The target is N-hydroxyarylamine O-acetyltransferase from Bacillaceae.

Target sequence: MNIEKYLKRINIKQMQVNFHSLQSLQRNHMHQIPFENLDILKKRWIELDLEKMYAKIIENKRGGLCFELNPLFNWLLTQIGFTTVMVTGTVAIDEKNWGKENTHLTNLVEFEGKTYLTDVGFGNSSQTPIPLSGEIVDDGFHRYRIAHRSNDMYDLQQAVGNDTWKTQIRFSTAPRTLAEYEPLSSFVQTHPNSPFTNHTIVTIATNHGRITLTDDSLVITQHHHKNVFDVNDDEWNHLYNSYF

Starting binder sequence: MKKLFTIPTKTETLSPEILAILASLFKKHGNLKEAIEALEKEIASYPDDEENEAYRNQLQAVLNFLKKMEKAQ

Backbone model:
């Protein structure tokens, strides 16, 4: 596994260990590497092995799921000299409903006495590190904050309209390993009720918002609007190769 | 590509999973009223049990969004 190849894959030429570099690493990672579930739909088992993730994502220029993108990013950050741990959380479906517990795998980075959620593997996540101390951050598209709940539990929240905050992920600060995550990855990859076993999702952040390709649609987000276009089978591969 | 619809981003956050279901419904039915009616029928066709709970919740979230769009017309 090679740091310079990884940095080239995400269009980063030179780095120092500072907060601006952390912001650039996260943002460029999210702009260059899509979130995708294509291997799951092709029934290709995804092993929790960093060298295989590196070969797929960096060498073969694919995307991946949270449990590929975030562990690989954790490795990069550690090699550069950042202090980071992996943690798990639960994704909110809506105001009352939750996904399967602890199936989201993400990163916390410690820097200059502060802890930041630094996630490159949530298909609709902030493009900038978010402090656990609760300050509101704006990534150019949405405002985010982290609210402490109890003990080691925190909520990532996104602003919706004026003064309304919606929880996206409830997470623990307890460090987790890939080995501890393995049973959860089996659920994500194989269970009929997993969000990733039934529909194609490929999504990437852009300078103007986001582009998402599904089985039969292309969604282009530009600041204030999502435009949804019909995609025929004949067009799908061309669009995938053009945007991803 | 044919544009199916536009969603404002300031007041709604939609996961890619929900967007995929929504796009499929509009492609199949072509208008908002028919998409809502079809989705209500599909939700009603699933047993109210633990095996189907997660999928019913996803469909219900899509239905709630479609009904918001209908009121905004």
């Amino acid at each position: 596994m090679n740091i310079e190849k990884y940095l080239k894959r995400i269009n980063i030429k030179q780095m120092q260990v500072n907060f601006h570099s952390l912001q650039s690493l996260q943002r460029n990672h999210m702009h260059q590497i899509p979130f995708e579930n294509l291997d799951i739909l092709k029934k290709r088992w995804i092993e929790l092995d960093l060298e295989k993730m590196y070969a797929k994502i960096i060498e073969n220029k694919r995307g991946g799921l949270c449990f590929e993108l975030n562990p690989l990013f954790n490795w990069l950050l550690t090699q550069i000299g950042f202090t980071t741990v992996m943690v798990t959380g639960t994704v909110a479906i809506d105001e009352k409903n939750w996904g399967k517990e602890n199936t989201h795998l993400t990163n916390l980075v410690e820097f200059e006495g502060k802890t930041y959620l630094t996630d490159v593997g949530f298909g609709n996540s902030s493009q900038t590190p978010i402090p656990l101390s609760g300050e509101i951050v704006d990534d150019g598209f949405h405002r985010y904050r982290i609210a402490h709940r109890s003990n080691d539990m925190y909520d990532l929240q996104q602003a919706v309209g004026n003064d309304t905050w919606k929880t996206q992920i409830r997470f623990s600060t307890a460090p987790r390993t890939l080995a501890e995550y393995e049973p959860l990855s089996s659920f994500v990859q194989t269970h009929p009720n997993s969000p990733f076993t039934n529909h194609t999702i490929v999504t990437i952040a852009t300078n103007h918002g986001r582009i998402t390709l599904t089985d039969d649609s292309l969604v282009i987000t530009q600041h204030h609007h999502k435009n949804v276009f019909d995609v025929n089978d004949d067009e799908w591969n061309h669009l995938y190769n053009s945007y991803f | 590509m044919k544009k199916l619809f536009t969603i404002p981003t300031k007041t709604e956050t939609l996961s890619p999973e929900i967007l995929a279901i929504l796009a499929s419904l509009f492609k199949k039915h072509g208008n908002l009223k028919e998409a809502i009616e079809a989705l209500e029928k599909e939700i009603a066709s699933y047993p109210d049990d633990e095996e189907n709970e997660a999928y019913r919740n996803q469909l219900q979230a899509v239905l709630n969004f479609l009904k918001k769009m209908e009121k905004a017309q």

All structures and binding effects described here are computed predictions, not experimental measurements.

## Mutant 1

The binder receives tyrosine in place of Ile7, in its strand, and isoleucine in place of Glu17, in its first helix. The starting design has no reliable placement on the target, so their contacts are unknown. Predicted binding is reduced, and the start remains the parent sequence. The mutant cannot be placed either, leaving the result unexplained.

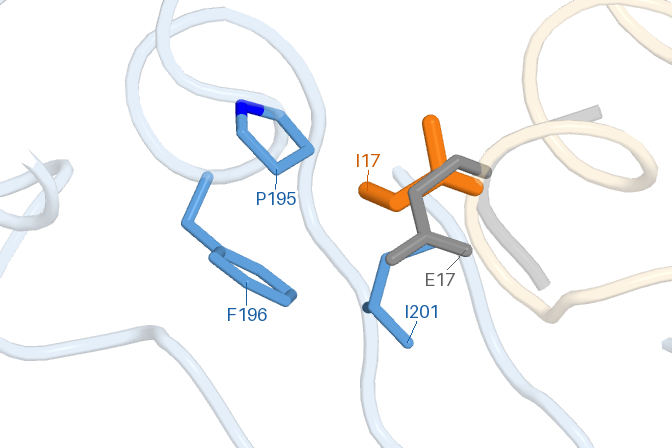
Isoleucine (orange) in place of Glu17 (gray), with target Pro195, Phe196 and Ile201 (blue). Throughout, dashed lines are the polar contacts of just the one model drawn; a bond that most other predictions lack is treated as absent in the text.

## Mutant 2

Glycine goes in place of loop residue Thr11, and aspartate in place of first-helix Leu19, neither of which has assignable contacts. This is a better predicted binder and becomes the parent sequence. It now docks convincingly: Asp19 forms a salt bridge with target Lys226, while Gly11 only grazes the surface. The charge pair plausibly anchors the helix.

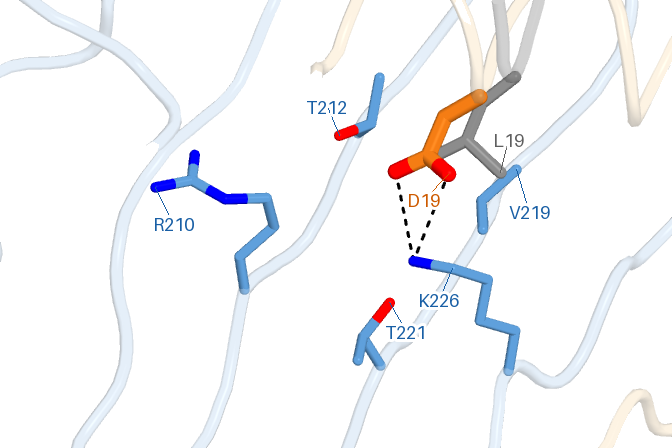
Aspartate in place of Leu19, with target Thr212, Val219 and Lys226.

## Mutant 3

This mutant has arginine in place of Lys2, serine in place of Leu14 and tyrosine in place of Gln58. Lys2 pairs with the backbone of target Asp230, loop residue Leu14 rests on target Lys226, and third-helix Gln58 brushes target Ile93 and Pro195. Predicted binding is improved, and all three mutations are kept. Arg2 adds a salt bridge to Asp230, Ser14 hydrogen-bonds to Lys226, and Tyr58 lies against the nonpolar Ile93 and Pro195. Any of these could contribute.

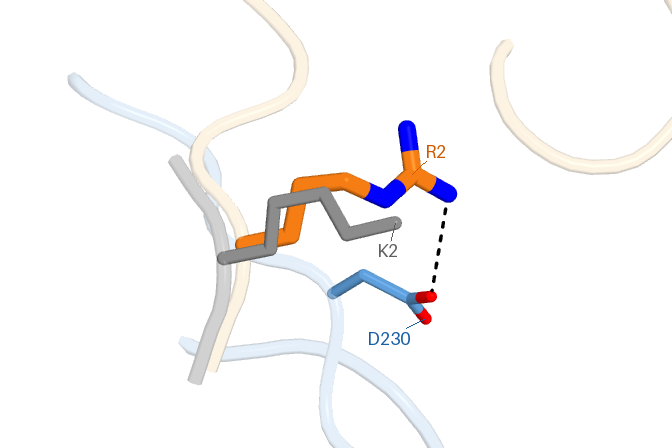
Arginine in place of Lys2, with target Asp230.

## Mutant 4

Aspartate goes in place of Glu51, a loop residue whose backbone hydrogen-bonds to target Asn193. Predicted binding is essentially unchanged, so Glu51 stays. The shorter acid leans on target His191 instead, apparently an even trade.

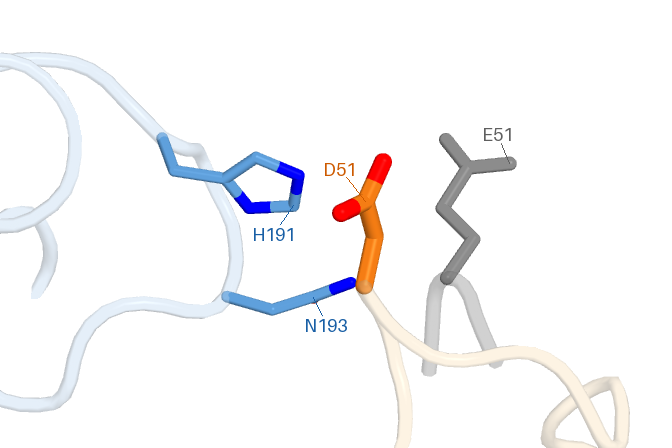
Aspartate in place of Glu51, with target His191 and Asn193.

## Mutant 5

Methionine goes in place of Arg2, the partner of target Asp230, and serine in place of first-helix Pro16, which sits against target Gly123 and Thr203. The pair is predicted to weaken binding and is dropped. Met2 keeps the backbone pairing without the salt bridge, while Ser16 hydrogen-bonds to Thr203 but leaves Gly123. Either loss may matter.

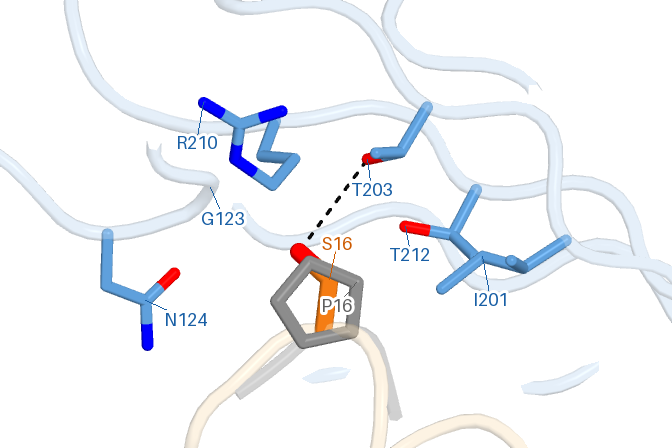
Serine in place of Pro16, with target Gly123 and Thr203.

## Mutant 6

The mutations are aspartate in place of strand residue Thr6, which contacts target His225 and Asn227, and leucine in place of third-helix Asn57, which contacts target Asn97 and Trp98. This poorer predicted binder is set aside. Asp6 hydrogen-bonds to His225 and Leu57 reaches target Ile93, but lost hydrogen bonds to Asn227 and the Trp98 backbone may outweigh those gains.

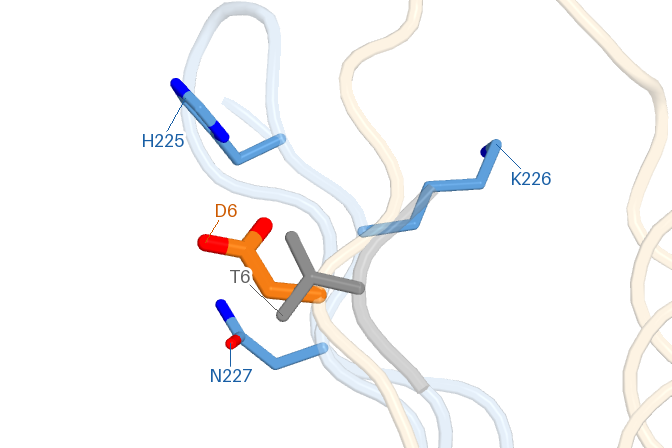
Aspartate in place of Thr6, with target His225 and Asn227.

## Mutant 7

Alanine goes in place of Asp19, the salt-bridge partner of target Lys226. Predicted binding is sharply reduced, and Asp19 stays. The binder no longer finds a dependable position. Since neither alanine nor the original leucine can pair with lysine, the carboxylate probably holds this arrangement together.

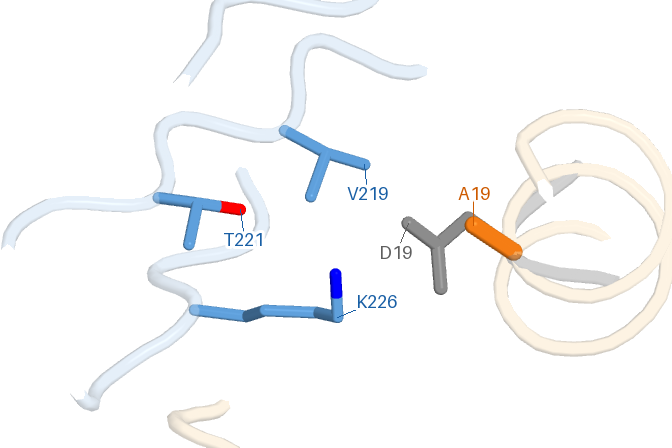
Alanine in place of Asp19, with target Val219, Thr221 and Lys226.

## Mutant 8

Methionine goes in place of Glu17, which lies against target Phe196 and Ile201. The mutation is predicted to strengthen binding and joins the parent sequence. Met17 keeps those contacts and adds target Pro195 and His199. A flexible, uncharged side chain likely suits this largely hydrophobic patch better than an acid, which is costly to remove from water.

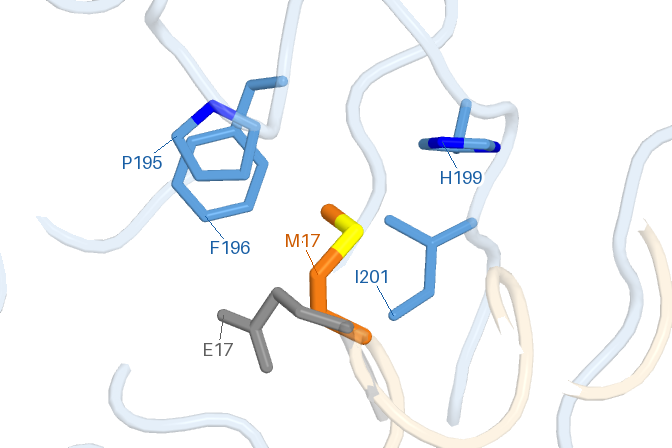
Methionine in place of Glu17, with target Pro195, Phe196, His199 and Ile201.

## Mutant 9

This mutant carries glutamine in place of Phe5, leucine in place of Thr13 and valine in place of Ala54. Strand residue Phe5 contacts target Val228, loop residue Thr13 touches target His142 and Gln158, and third-helix Ala54 has no lasting partner. It is a better predicted binder, and all three carry forward. Gln5 retains only backbone pairing, the Leu13 backbone bonds to target Lys226, and Val54 settles against target Gly99 and Asn193. Binder Lys10 also gains a backbone bond to target Gly161. The added packing or the reseated loop could be responsible.

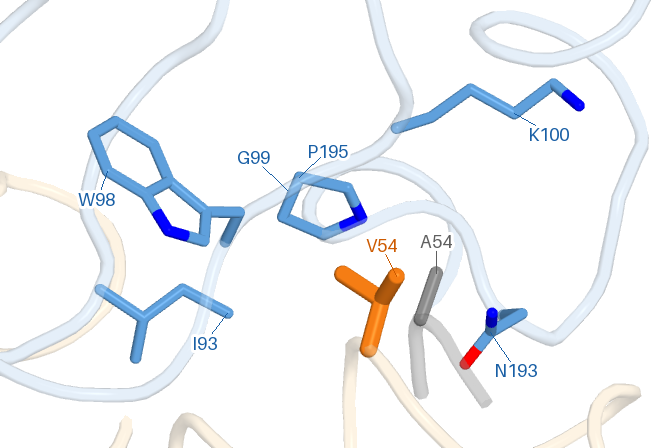
Valine in place of Ala54, with target Gly99 and Asn193.

## Mutant 10

Threonine goes in place of strand residue Lys3, which lies along target Asn227 and Phe229, and glycine in place of first-helix Leu22, which touches target Lys226. Predicted binding is greatly reduced, and neither is kept. Thr3 reaches only Phe229, and Gly22 loses touch with the target. Glycine may also destabilize the helix carrying Asp19.

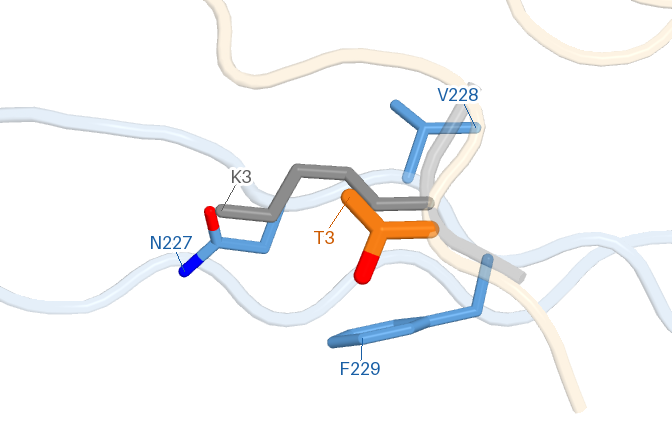
Threonine in place of Lys3, with target Asn227 and Phe229.

## Mutant 11

Glutamine in place of Lys3 comes with aspartate in place of Pro8 and glutamate in place of Gln60. Strand residue Pro8 skims target His224 and His225, and third-helix Gln60 makes no persistent contact. The set is predicted to impair binding and is discarded. Gln3 and Asp8 hydrogen-bond to target Asn227 and His224, respectively, but binder Thr6 and Thr9 lose packing around the histidines, perhaps a greater cost.

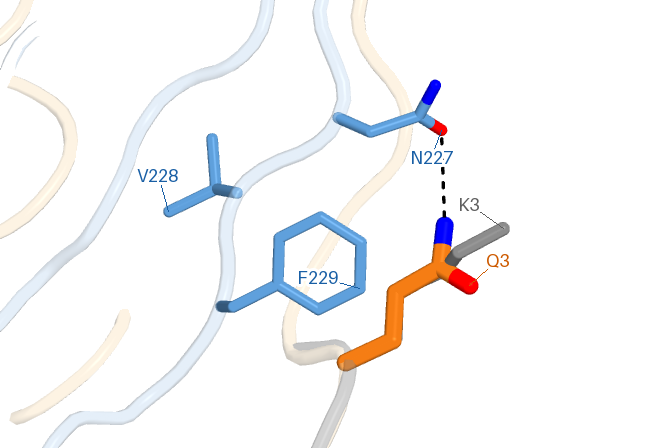
Glutamine in place of Lys3, with target Asn227 and Phe229.

## Mutant 12

The binder takes phenylalanine in place of Gln5, threonine in place of Asn31 and histidine in place of Tyr58. Gln5 pairs with target Val228, loop residue Asn31 has no regular partner, and Tyr58 covers target Ile93 and Pro195. This much poorer predicted binder is rejected. Phe5 regains its packing, Thr31 stays unengaged, and His58 keeps tyrosine's partners. These contacts explain little, although binder Lys10 does let go of target Gly161.

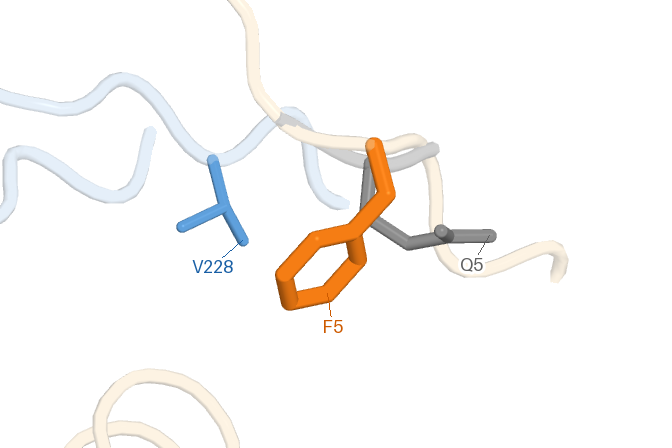
Phenylalanine in place of Gln5, with target Val228.

## Mutant 13

Glutamine in place of Lys3 is paired with glutamate in place of Met17, currently against target Pro195 and Ile201. Predicted binding is reduced, so the parent sequence stands. Gln3 again hydrogen-bonds to target Asn227, and Glu17 still reaches the hydrophobic patch. Returning a charge there is a likely cost, consistent with mutant 8.

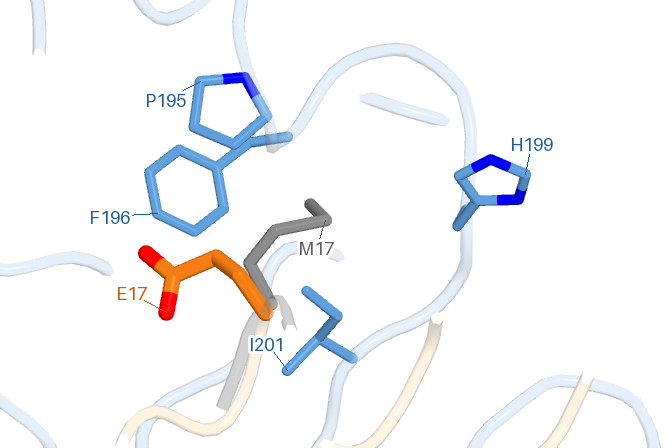
Glutamate in place of Met17, with target Pro195, Phe196 and Ile201.

## Mutant 14

Here glutamine in place of Lys3 accompanies alanine in place of Glu12, a loop residue resting on target Val160. The result is a poorer predicted binder and is not retained. Gln3 behaves as before, Ala12 leaves Val160, and the loop loses backbone bonds to target Gly161 and Gln158, suggesting a looser fit.

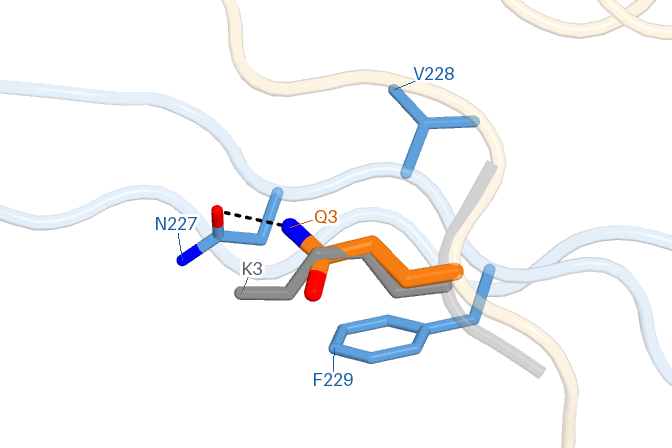
Glutamine in place of Lys3, with target Asn227, Val228 and Phe229.

## Mutant 15

Alanine goes in place of first-helix Phe26, which lacks stable target contacts, and glycine in place of Asn57, now against target Ile93 and Asn97. Together they are predicted to weaken binding and are dropped. Ala26 scarcely meets target Val228, and Gly57 only brushes its former partners. Removing these side chains may cost both packing and helix support.

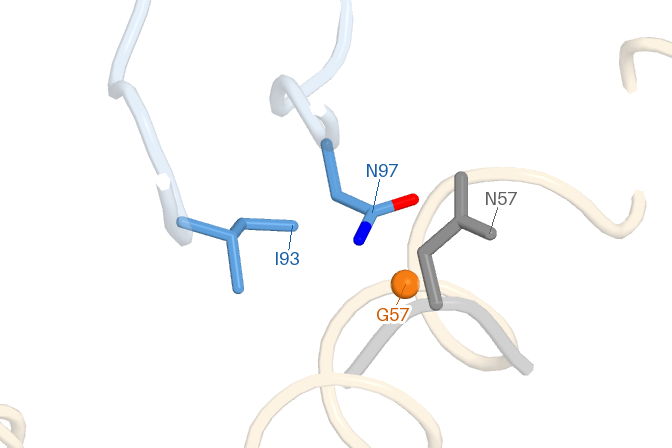
Glycine in place of Asn57, with target Ile93 and Asn97.

## Mutant 16

Arginine goes in place of Tyr58, which lies on target Ile93 and Pro195. This is predicted to impair binding severely, and tyrosine stays. Arg58 hardly touches either residue, suggesting that a flexible, charged chain cannot replace a broad ring on this nonpolar surface.

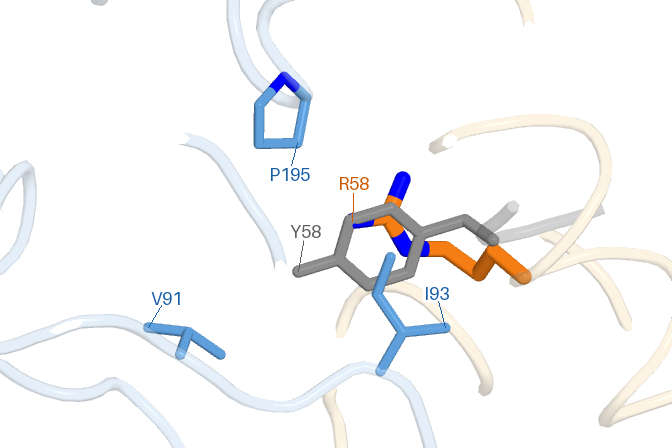
Arginine in place of Tyr58, with target Val91, Ile93 and Pro195.

## Mutant 17

The mutations are tyrosine in place of Met1, aspartate in place of Met17 and isoleucine in place of Ala61. N-terminal Met1 nestles against target Leu218, Phe229 and Val231, Met17 covers target Pro195 and Ile201, and third-helix Ala61 grazes target Ile93 and Asp94. Predicted binding is strongly reduced, and none is adopted. Tyr1 trades Val231 for target Leu239, and Ile61 packs more closely, but Asp17 nearly loses its patch. The short acid is a plausible cause, though it is not tested alone.

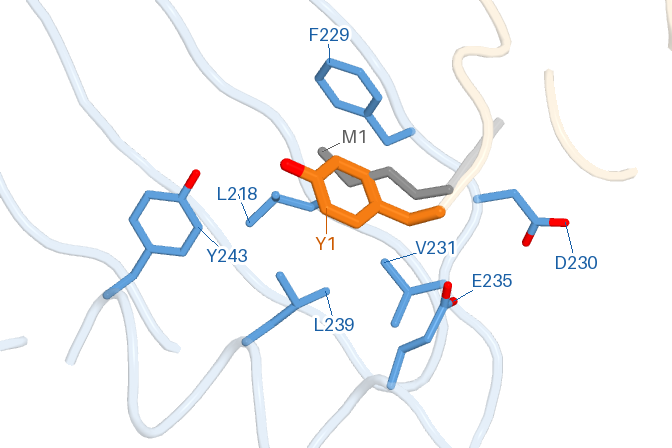
Tyrosine in place of Met1, with target Leu218, Phe229, Val231 and Leu239.

## What the predictions favor

Mutant 9 is the best design overall and a far better predicted binder than the start. It combines its own mutations with those of mutants 2, 3 and 8.

Final binder sequence: MRKLQTIPTKGELSSPMIDAILASLFKKHGNLKEAIEALEKEIASYPDDEENEVYRNYLQAVLNFLKKMEKAQ

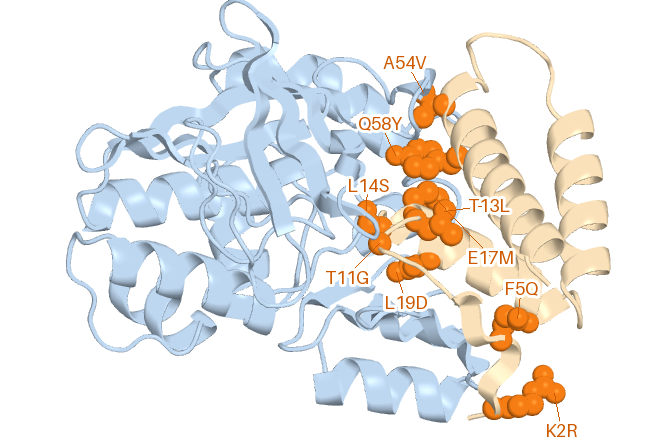
The final complex, with the target pale blue, the binder pale orange and side chains that differ from the start as orange spheres.

Single mutations give the clearest guidance. The predictions favor aspartate at binder position 19 to pair with target Lys226, methionine at 17 for the hydrophobic patch around target Pro195 and Ile201, and a tyrosine ring at 58 over target Ile93 and Pro195.

The binder's strand also pairs, backbone to backbone, with target Lys226, Val228 and Asp230. Combined mutations give more tentative support to a positive Arg2 opposite Asp230, a long Lys3, a hydrogen-bonding Thr6, and compact nonpolar Pro16 and Val54.

The predictions argue against removing the acid at 19, putting an acid at 17 or arginine at 58, and, less certainly, introducing glycine at helical contact positions 22 and 57.